# Tuning a nanobody against a tRNA ligase domain

Target, the B5 domain of the *Saccharolobus islandicus* phenylalanine–tRNA ligase beta subunit: FLHKIQNVREEYVKKILGIKTSKEEICKHVMRMRMNCDIENGVIRVTVPQYRVDILNEIDVVEDIAMSIGYNNLEP

Starting nanobody, numbered sequentially: EVQLVESGGGLVKPGGSLRLSCAASGFISDFLFVAWFRQAPGKEREFVSAISRGGRTPYADSVKGRFTISRDNAKNSLYLQMNSLRAEDTAVYYCAAESYGGGPNFGPAGFDYWGQGTLVTVSS

Predicted starting complex, target first:
Amino acid sequence: FLHKIQNVREEYVKKILGIKTSKEEICKHVMRMRMNCDIENGVIRVTVPQYRVDILNEIDVVEDIAMSIGYNNLEP
Amino acid sequence: EVQLVESGGGLVKPGGSLRLSCAASGFISDFLFVAWFRQAPGKEREFVSAISRGGRTPYADSVKGRFTISRDNAKNSLYLQMNSLRAEDTAVYYCAAESYGGGPNFGPAGFDYWGQGTLVTVSS
Repeated sequence: FLHKIQNVREEYVKKILGIKTSKEEICKHVMRMRMNCDIENGVIRVTVPQYRVDILNEIDVVEDIAMSIGYNNLEP
Repeated sequence: EVQLVESGGGLVKPGGSLRLSCAASGFISDFLFVAWFRQAPGKEREFVSAISRGGRTPYADSVKGRFTISRDNAKNSLYLQMNSLRAEDTAVYYCAAESYGGGPNFGPAGFDYWGQGTLVTVSS
């Protein structure tokens, strides 16, 4: 099976989550959630491993980003 | 506006099990996270577990492997199955919901709606 590429819009992330961020910070969160992330020509491209059956579309990647941010508040 | 009502709390002996329920008046599928928190006497309210719109289930380290969060979107309900209970699990347990657009945060400040709480006492 091939890995899925999911494009993610910075503006969508900001709107859905209500945060200030950058493409680079988005990729840091995505990689913390164990997915590859590349920025090509201003587009965030997320490589979704096949075992991540819960990542179906853009909003699911946004939820992973939300998880990464939410966990920051649990670590000492 | 959503209302959240917890139930299922009670007295249980160490090693026992208890299942908490949270009934919602609105659609829980409309929230980014719905979650369980707990507050022990003299302590701050702490995150226990959540479930996201997409079904991801983060757990606090202290409960991982013993507690299981679940939901039933048709019944508009959230559940917490608590196994292998210990005295330190004694607390008021709260159901909470986090809307989109507020900045993700698993601390209490990240959640917009709260239930009244249900008391769980783990004692011999």

All structures and binding effects here are computed estimates, presumably sensible but never measured.

## Mutant 1

Q: Binder Tyr59 grazes target Tyr71, and Pro104 rests on target Leu17, Ala66 and Ile69. What does Tyr59→Gly/Pro104→Val do?

A: It is predicted to stabilize the complex slightly and becomes the baseline. Gly59's backbone hydrogen-bonds to target Tyr71, while Val104 keeps proline's hydrophobic partners. Either swap could be responsible.

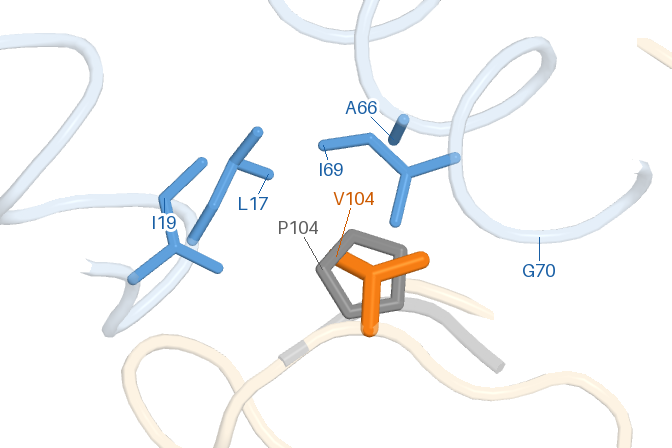
Pro104→Val (old side chain gray, new orange) with target Leu17, Ala66 and Ile69 (blue). In every panel, a dashed line is a polar contact in that particular model; the description keeps to bonds found in a majority of the models.

## Mutant 2

Q: In CDR2, Arg56 forms salt bridges with target Asp54, Glu63 and Asp64. In CDR3, Asn105 touches target Asn73, and Phe106 covers target Gly70 and Leu74. How does Arg56→His/Asn105→Gln/Phe106→Ser fare?

A: It is predicted to be very harmful. No reliable pose emerges, plausibly because charge pairing and aromatic packing are removed together.

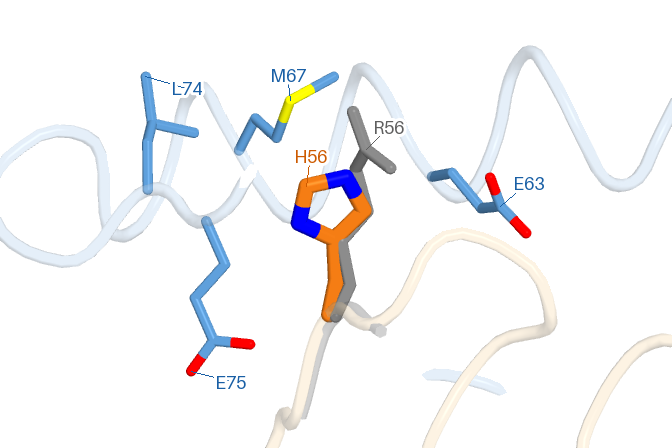
Arg56→His, old binder overlaid on the new pose, with target Glu63, Met67 and Leu74.

## Mutant 3

Q: Binder Arg53 pairs with target Asp60 and Glu63, and Gly103 shares a backbone hydrogen bond with target Leu17. What about Arg53→Asn/Gly103→Val?

A: The pair is predicted to destabilize the complex. Both new residues only brush the target, and the lost salt bridges or backbone bond could explain the cost.

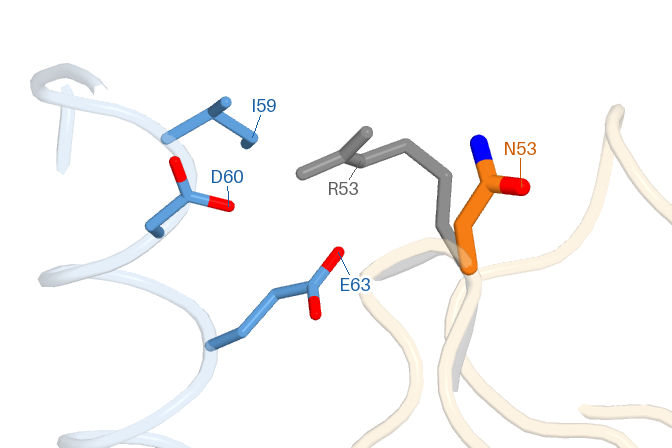
Arg53→Asn with target Ile59, Asp60 and Glu63.

## Mutant 4

Q: Binder Ser52 hydrogen-bonds to target Glu63, and Gly103 to target Leu17. What follows from Ser52→Thr/Gly103→Pro?

A: The predicted effect is harmful. Thr52 preserves its bond, but Pro103 does not. Proline's rigid backbone, which lacks an amide hydrogen, may fit poorly, even though binder Val104 now bonds to target Leu17.

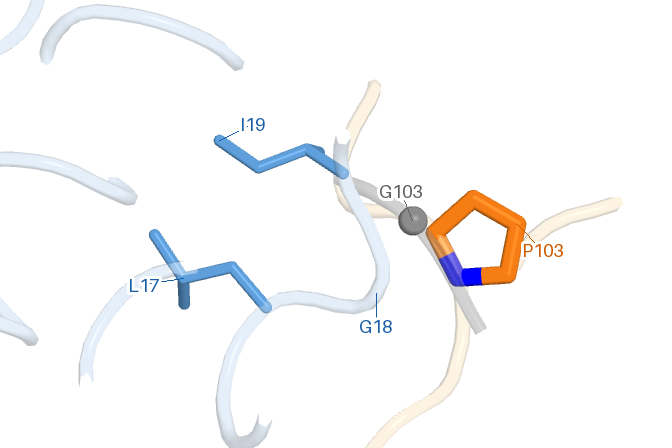
Gly103→Pro with target Leu17, Gly18 and Ile19.

## Mutant 5

Q: Binder Ser52 bonds to target Glu63, Gly101 bonds to the backbone of target Ile16, and Phe106 meets target Gly70 and Leu74. What does Ser52→Lys/Gly101→Thr/Phe106→Lys do?

A: It is predicted to destabilize the complex greatly, leaving the binder's placement uncertain. Putting charge against a nonpolar patch is one possible cause among three swaps.

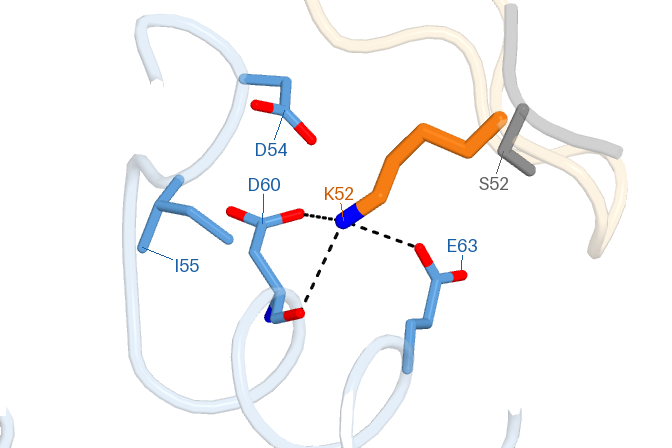
Ser52→Lys, old binder overlaid, with target Asp54, Asp60 and Glu63.

## Mutant 6

Q: Binder Ser52, Gly103 and Asn105 contact target Glu63, Leu17 and Asn73, respectively. How does Ser52→Thr/Gly103→Asn/Asn105→Gly compare with the baseline?

A: It is predicted to be harmful. Thr52 keeps its bond and reaches target Met67, but Asn103 loses the backbone bond and Gly105 makes little contact. Those CDR3 losses may outweigh the gain.

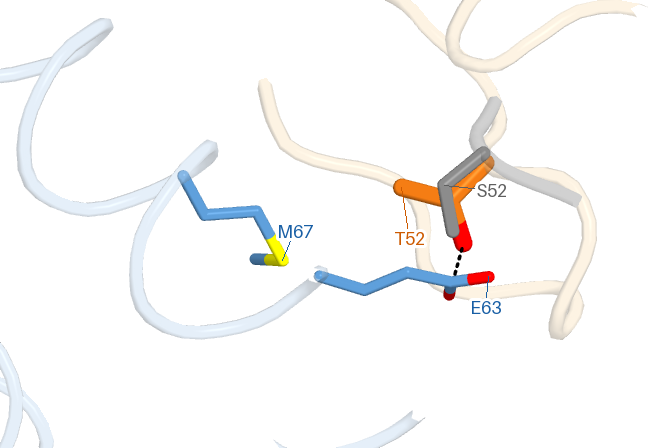
Ser52→Thr with target Glu63 and Met67.

## Mutant 7

Q: Binder Pro58 lies against target Met67 and Tyr71, Glu98 has no steady partner, and Val104 sits on target Leu17, Ala66 and Ile69. What about Pro58→Gly/Glu98→Arg/Val104→Pro?

A: Strong destabilization is predicted, with no trustworthy pose. The starting design accommodates Pro104, so suspicion falls more on lost Pro58 packing or the charge reversal.

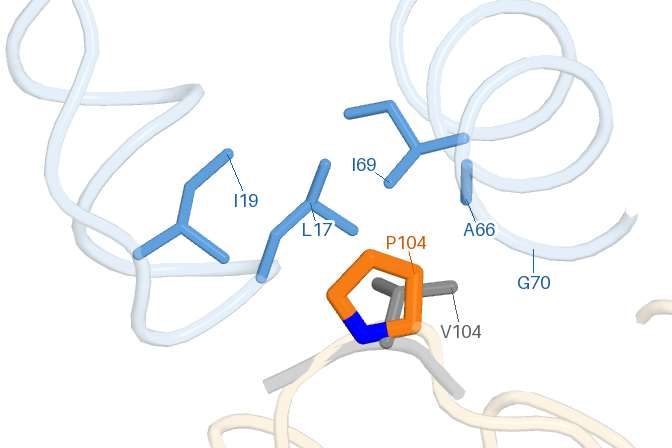
Val104→Pro with target Leu17, Ala66 and Ile69.

## Mutant 8

Q: Binder Pro58 touches target Met67 and Tyr71, while Gly101 bonds to target Ile16. What happens with Pro58→Met/Gly101→Ser?

A: This is predicted to be very harmful, and the pose is unresolved. Proline and glycine have unusual backbone preferences, so either swap might reshape its loop.

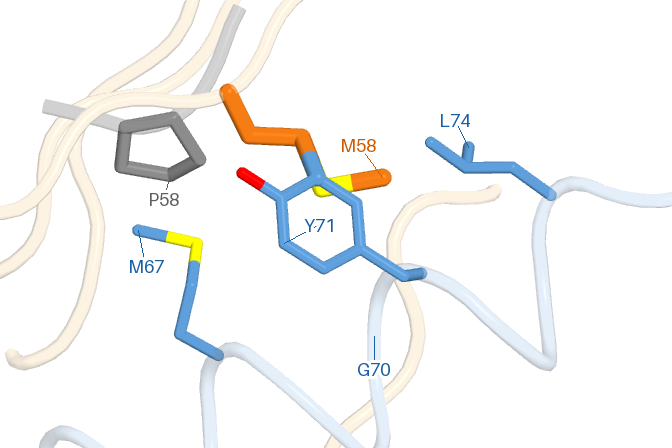
Pro58→Met with target Met67, Tyr71 and Leu74.

## Mutant 9

Q: Binder Ser52 bonds to target Glu63, whereas CDR3's Glu98 and Asp112 make no lasting target contact. What does Ser52→Thr/Glu98→Met/Asp112→Ala do?

A: It is predicted to stabilize the complex, and all three swaps join the baseline. Thr52 both bonds to and presses against target Glu63, and binder Arg56 gains a salt bridge to target Asp60. Met98 and Ala112 still lack steady partners, but shedding two negative charges may suit this acidic site. No swap can be credited alone.

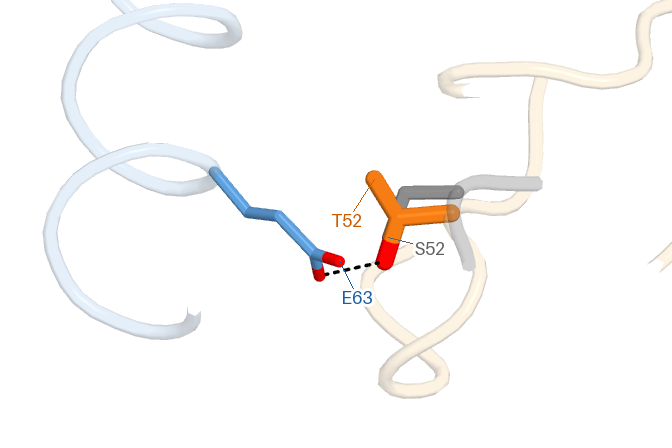
Ser52→Thr with target Glu63.

## Mutant 10

Q: CDR1's Phe33 covers target Ala66 and Met67, and binder Asn105 touches target Asn73. How does Phe33→Ile/Asn105→Ile fare?

A: It is predicted to destabilize the complex sharply. Ile105 retains its contact, but Ile33 loses target Ala66, and framework Phe47 loses target Leu74. Thinner hydrophobic packing is a likely contributor.

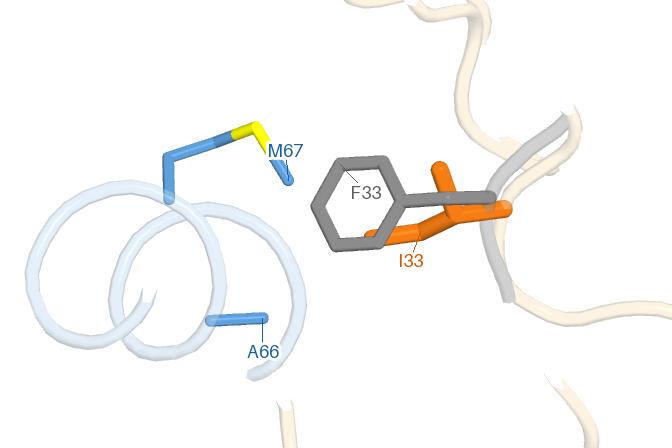
Phe33→Ile with target Ala66 and Met67.

## Mutant 11

Q: Binder Thr52 and Gly101 bond to target Glu63 and Ile16, respectively, and Gly102 skims target Leu17 and Gly18. What about Thr52→Lys/Gly101→Lys/Gly102→Gln?

A: The trio is predicted to be very harmful and yields no dependable pose. Three long side chains may crowd places where small residues fit, despite adding positive charge.

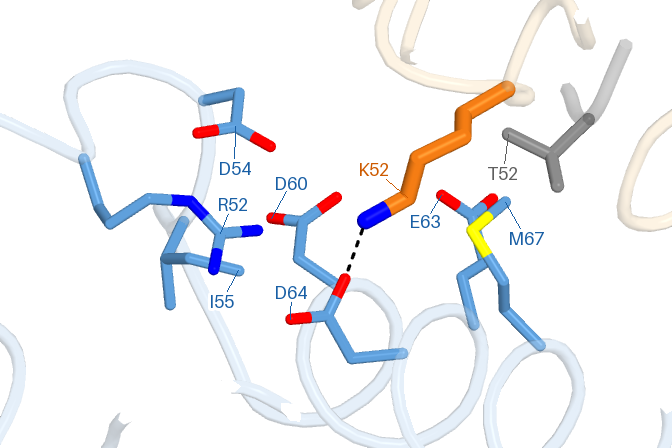
Thr52→Lys with target Asp60, Glu63 and Asp64.

## Mutant 12

Q: Binder Pro58 contacts target Met67 and Tyr71, and Tyr100 leans on target Ile16. What follows from Pro58→Ile/Tyr100→Leu?

A: A large loss of stability is predicted. Ile58 adds contact with target Leu74, but Leu100 scarcely reaches target Ile16, and binder Arg56 loses its bridge to target Asp60. Lost aromatic packing or a shifted CDR2 could be responsible.

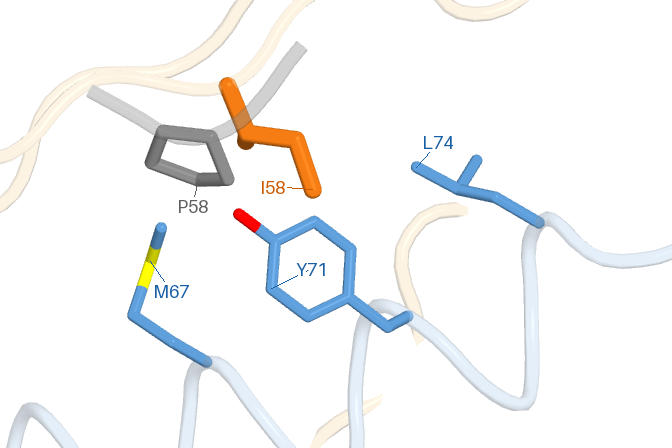
Pro58→Ile with target Met67, Tyr71 and Leu74.

## Mutant 13

Q: CDR1's Ile28 has no consistent target contact. What does Ile28→Leu do?

A: It is predicted to be slightly helpful and joins the baseline. Leu28 also lacks a steady partner, so the contacts do not explain the gain.

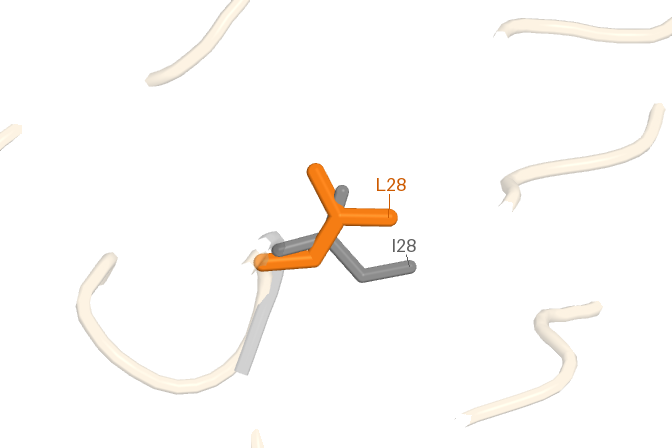
Ile28→Leu, with no target residue near enough to draw.

## Mutant 14

Q: Binder Arg56 now bridges target Asp54, Asp60, Glu63 and Asp64, while lying near the like-charged target Arg52. What about Arg56→Asp?

A: The swap is predicted to destabilize the complex severely, with no settled pose. The acidic cluster probably repels aspartate, outweighing any attraction to target Arg52.

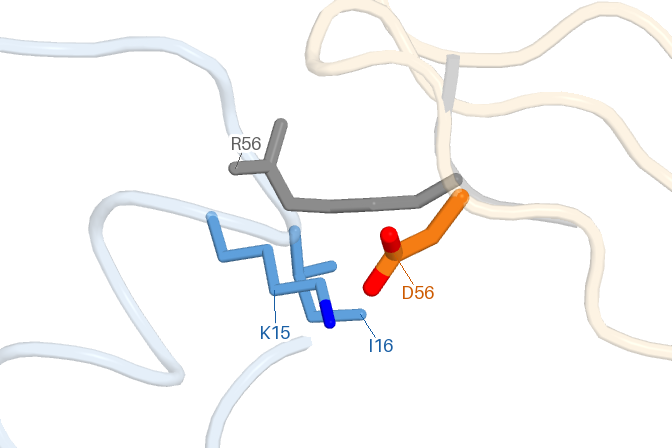
Arg56→Asp, old binder overlaid, with target Lys15 and Ile16.

## Mutant 15

Q: Besides pairing with those acids, binder Arg56 lies against target Met67. How does Arg56→Tyr fare?

A: It is predicted to be very harmful. Tyr56 hydrogen-bonds to target Arg52, Asp54 and Asp64 and still touches Met67, but neutral contacts apparently cannot replace the salt bridges.

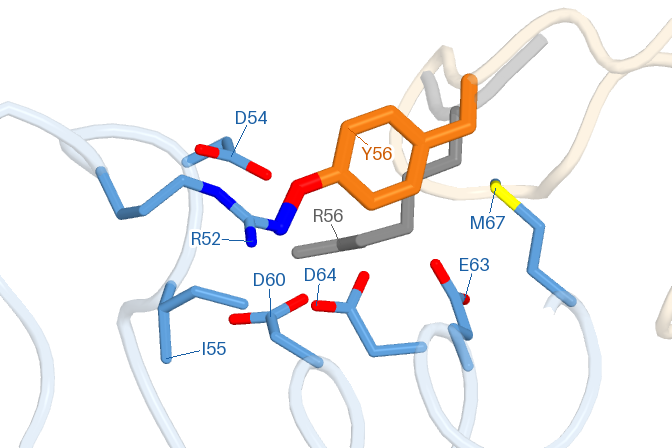
Arg56→Tyr with target Arg52, Asp54, Asp64 and Met67.

## Mutant 16

Q: Binder Gly101 bonds backbone to backbone with target Ile16. What does Gly101→Glu do?

A: It is predicted to destabilize the complex greatly. Glu101 holds no steady contact, and binder Arg53 loses its bridges to target Asp60 and Glu63. Every mutant replacing Gly101 fares badly whatever the charge, suggesting that the loop needs glycine's small size or flexibility.

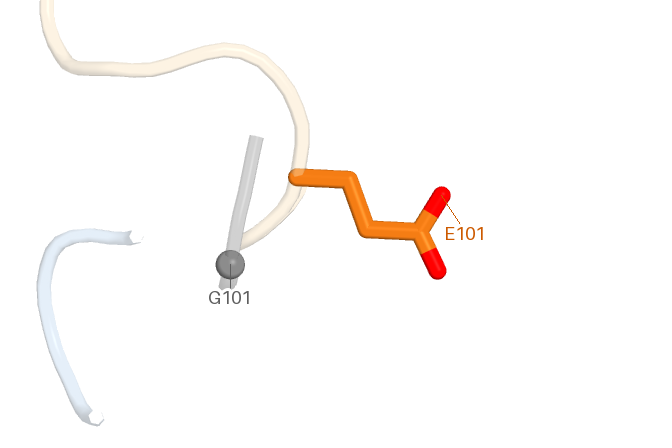
Gly101→Glu, old binder overlaid, with no target residue near enough to draw.

## What this target wants

Mutant 13 is the best design, carrying Ile28→Leu/Ser52→Thr/Tyr59→Gly/Glu98→Met/Pro104→Val/Asp112→Ala. It is predicted to form a far more stable complex than the starting nanobody, with moderate confidence in the modelled interface.

Final sequence: EVQLVESGGGLVKPGGSLRLSCAASGFLSDFLFVAWFRQAPGKEREFVSAITRGGRTPGADSVKGRFTISRDNAKNSLYLQMNSLRAEDTAVYYCAAMSYGGGVNFGPAGFAYWGQGTLVTVSS

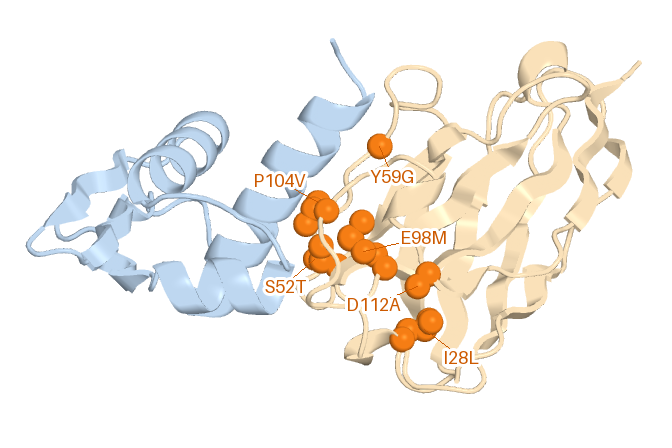
The final complex, target pale blue and binder pale orange, with side chains that differ from the start as orange spheres.

The predictions favor arginines at binder positions 53 and 56 facing the target's acidic patch, with a small hydroxyl side chain at 52 bonding to target Glu63. Around them, they favor hydrophobic packing from binder Leu32, Phe33, Phe47, Pro58, Tyr100, Val104 and Phe106. Glycines at 101 and 103 appear to let CDR3 pair with the backbone of target Ile16 and Leu17, and fewer acidic residues in that loop may help.

They disfavor removing the charge of binder Arg56 or replacing Gly101, the two warnings backed by single swaps. Combined swaps also argue against replacing Gly103 or Pro58, putting lysine at 52, or giving up the aromatic rings at 33, 100 and 106.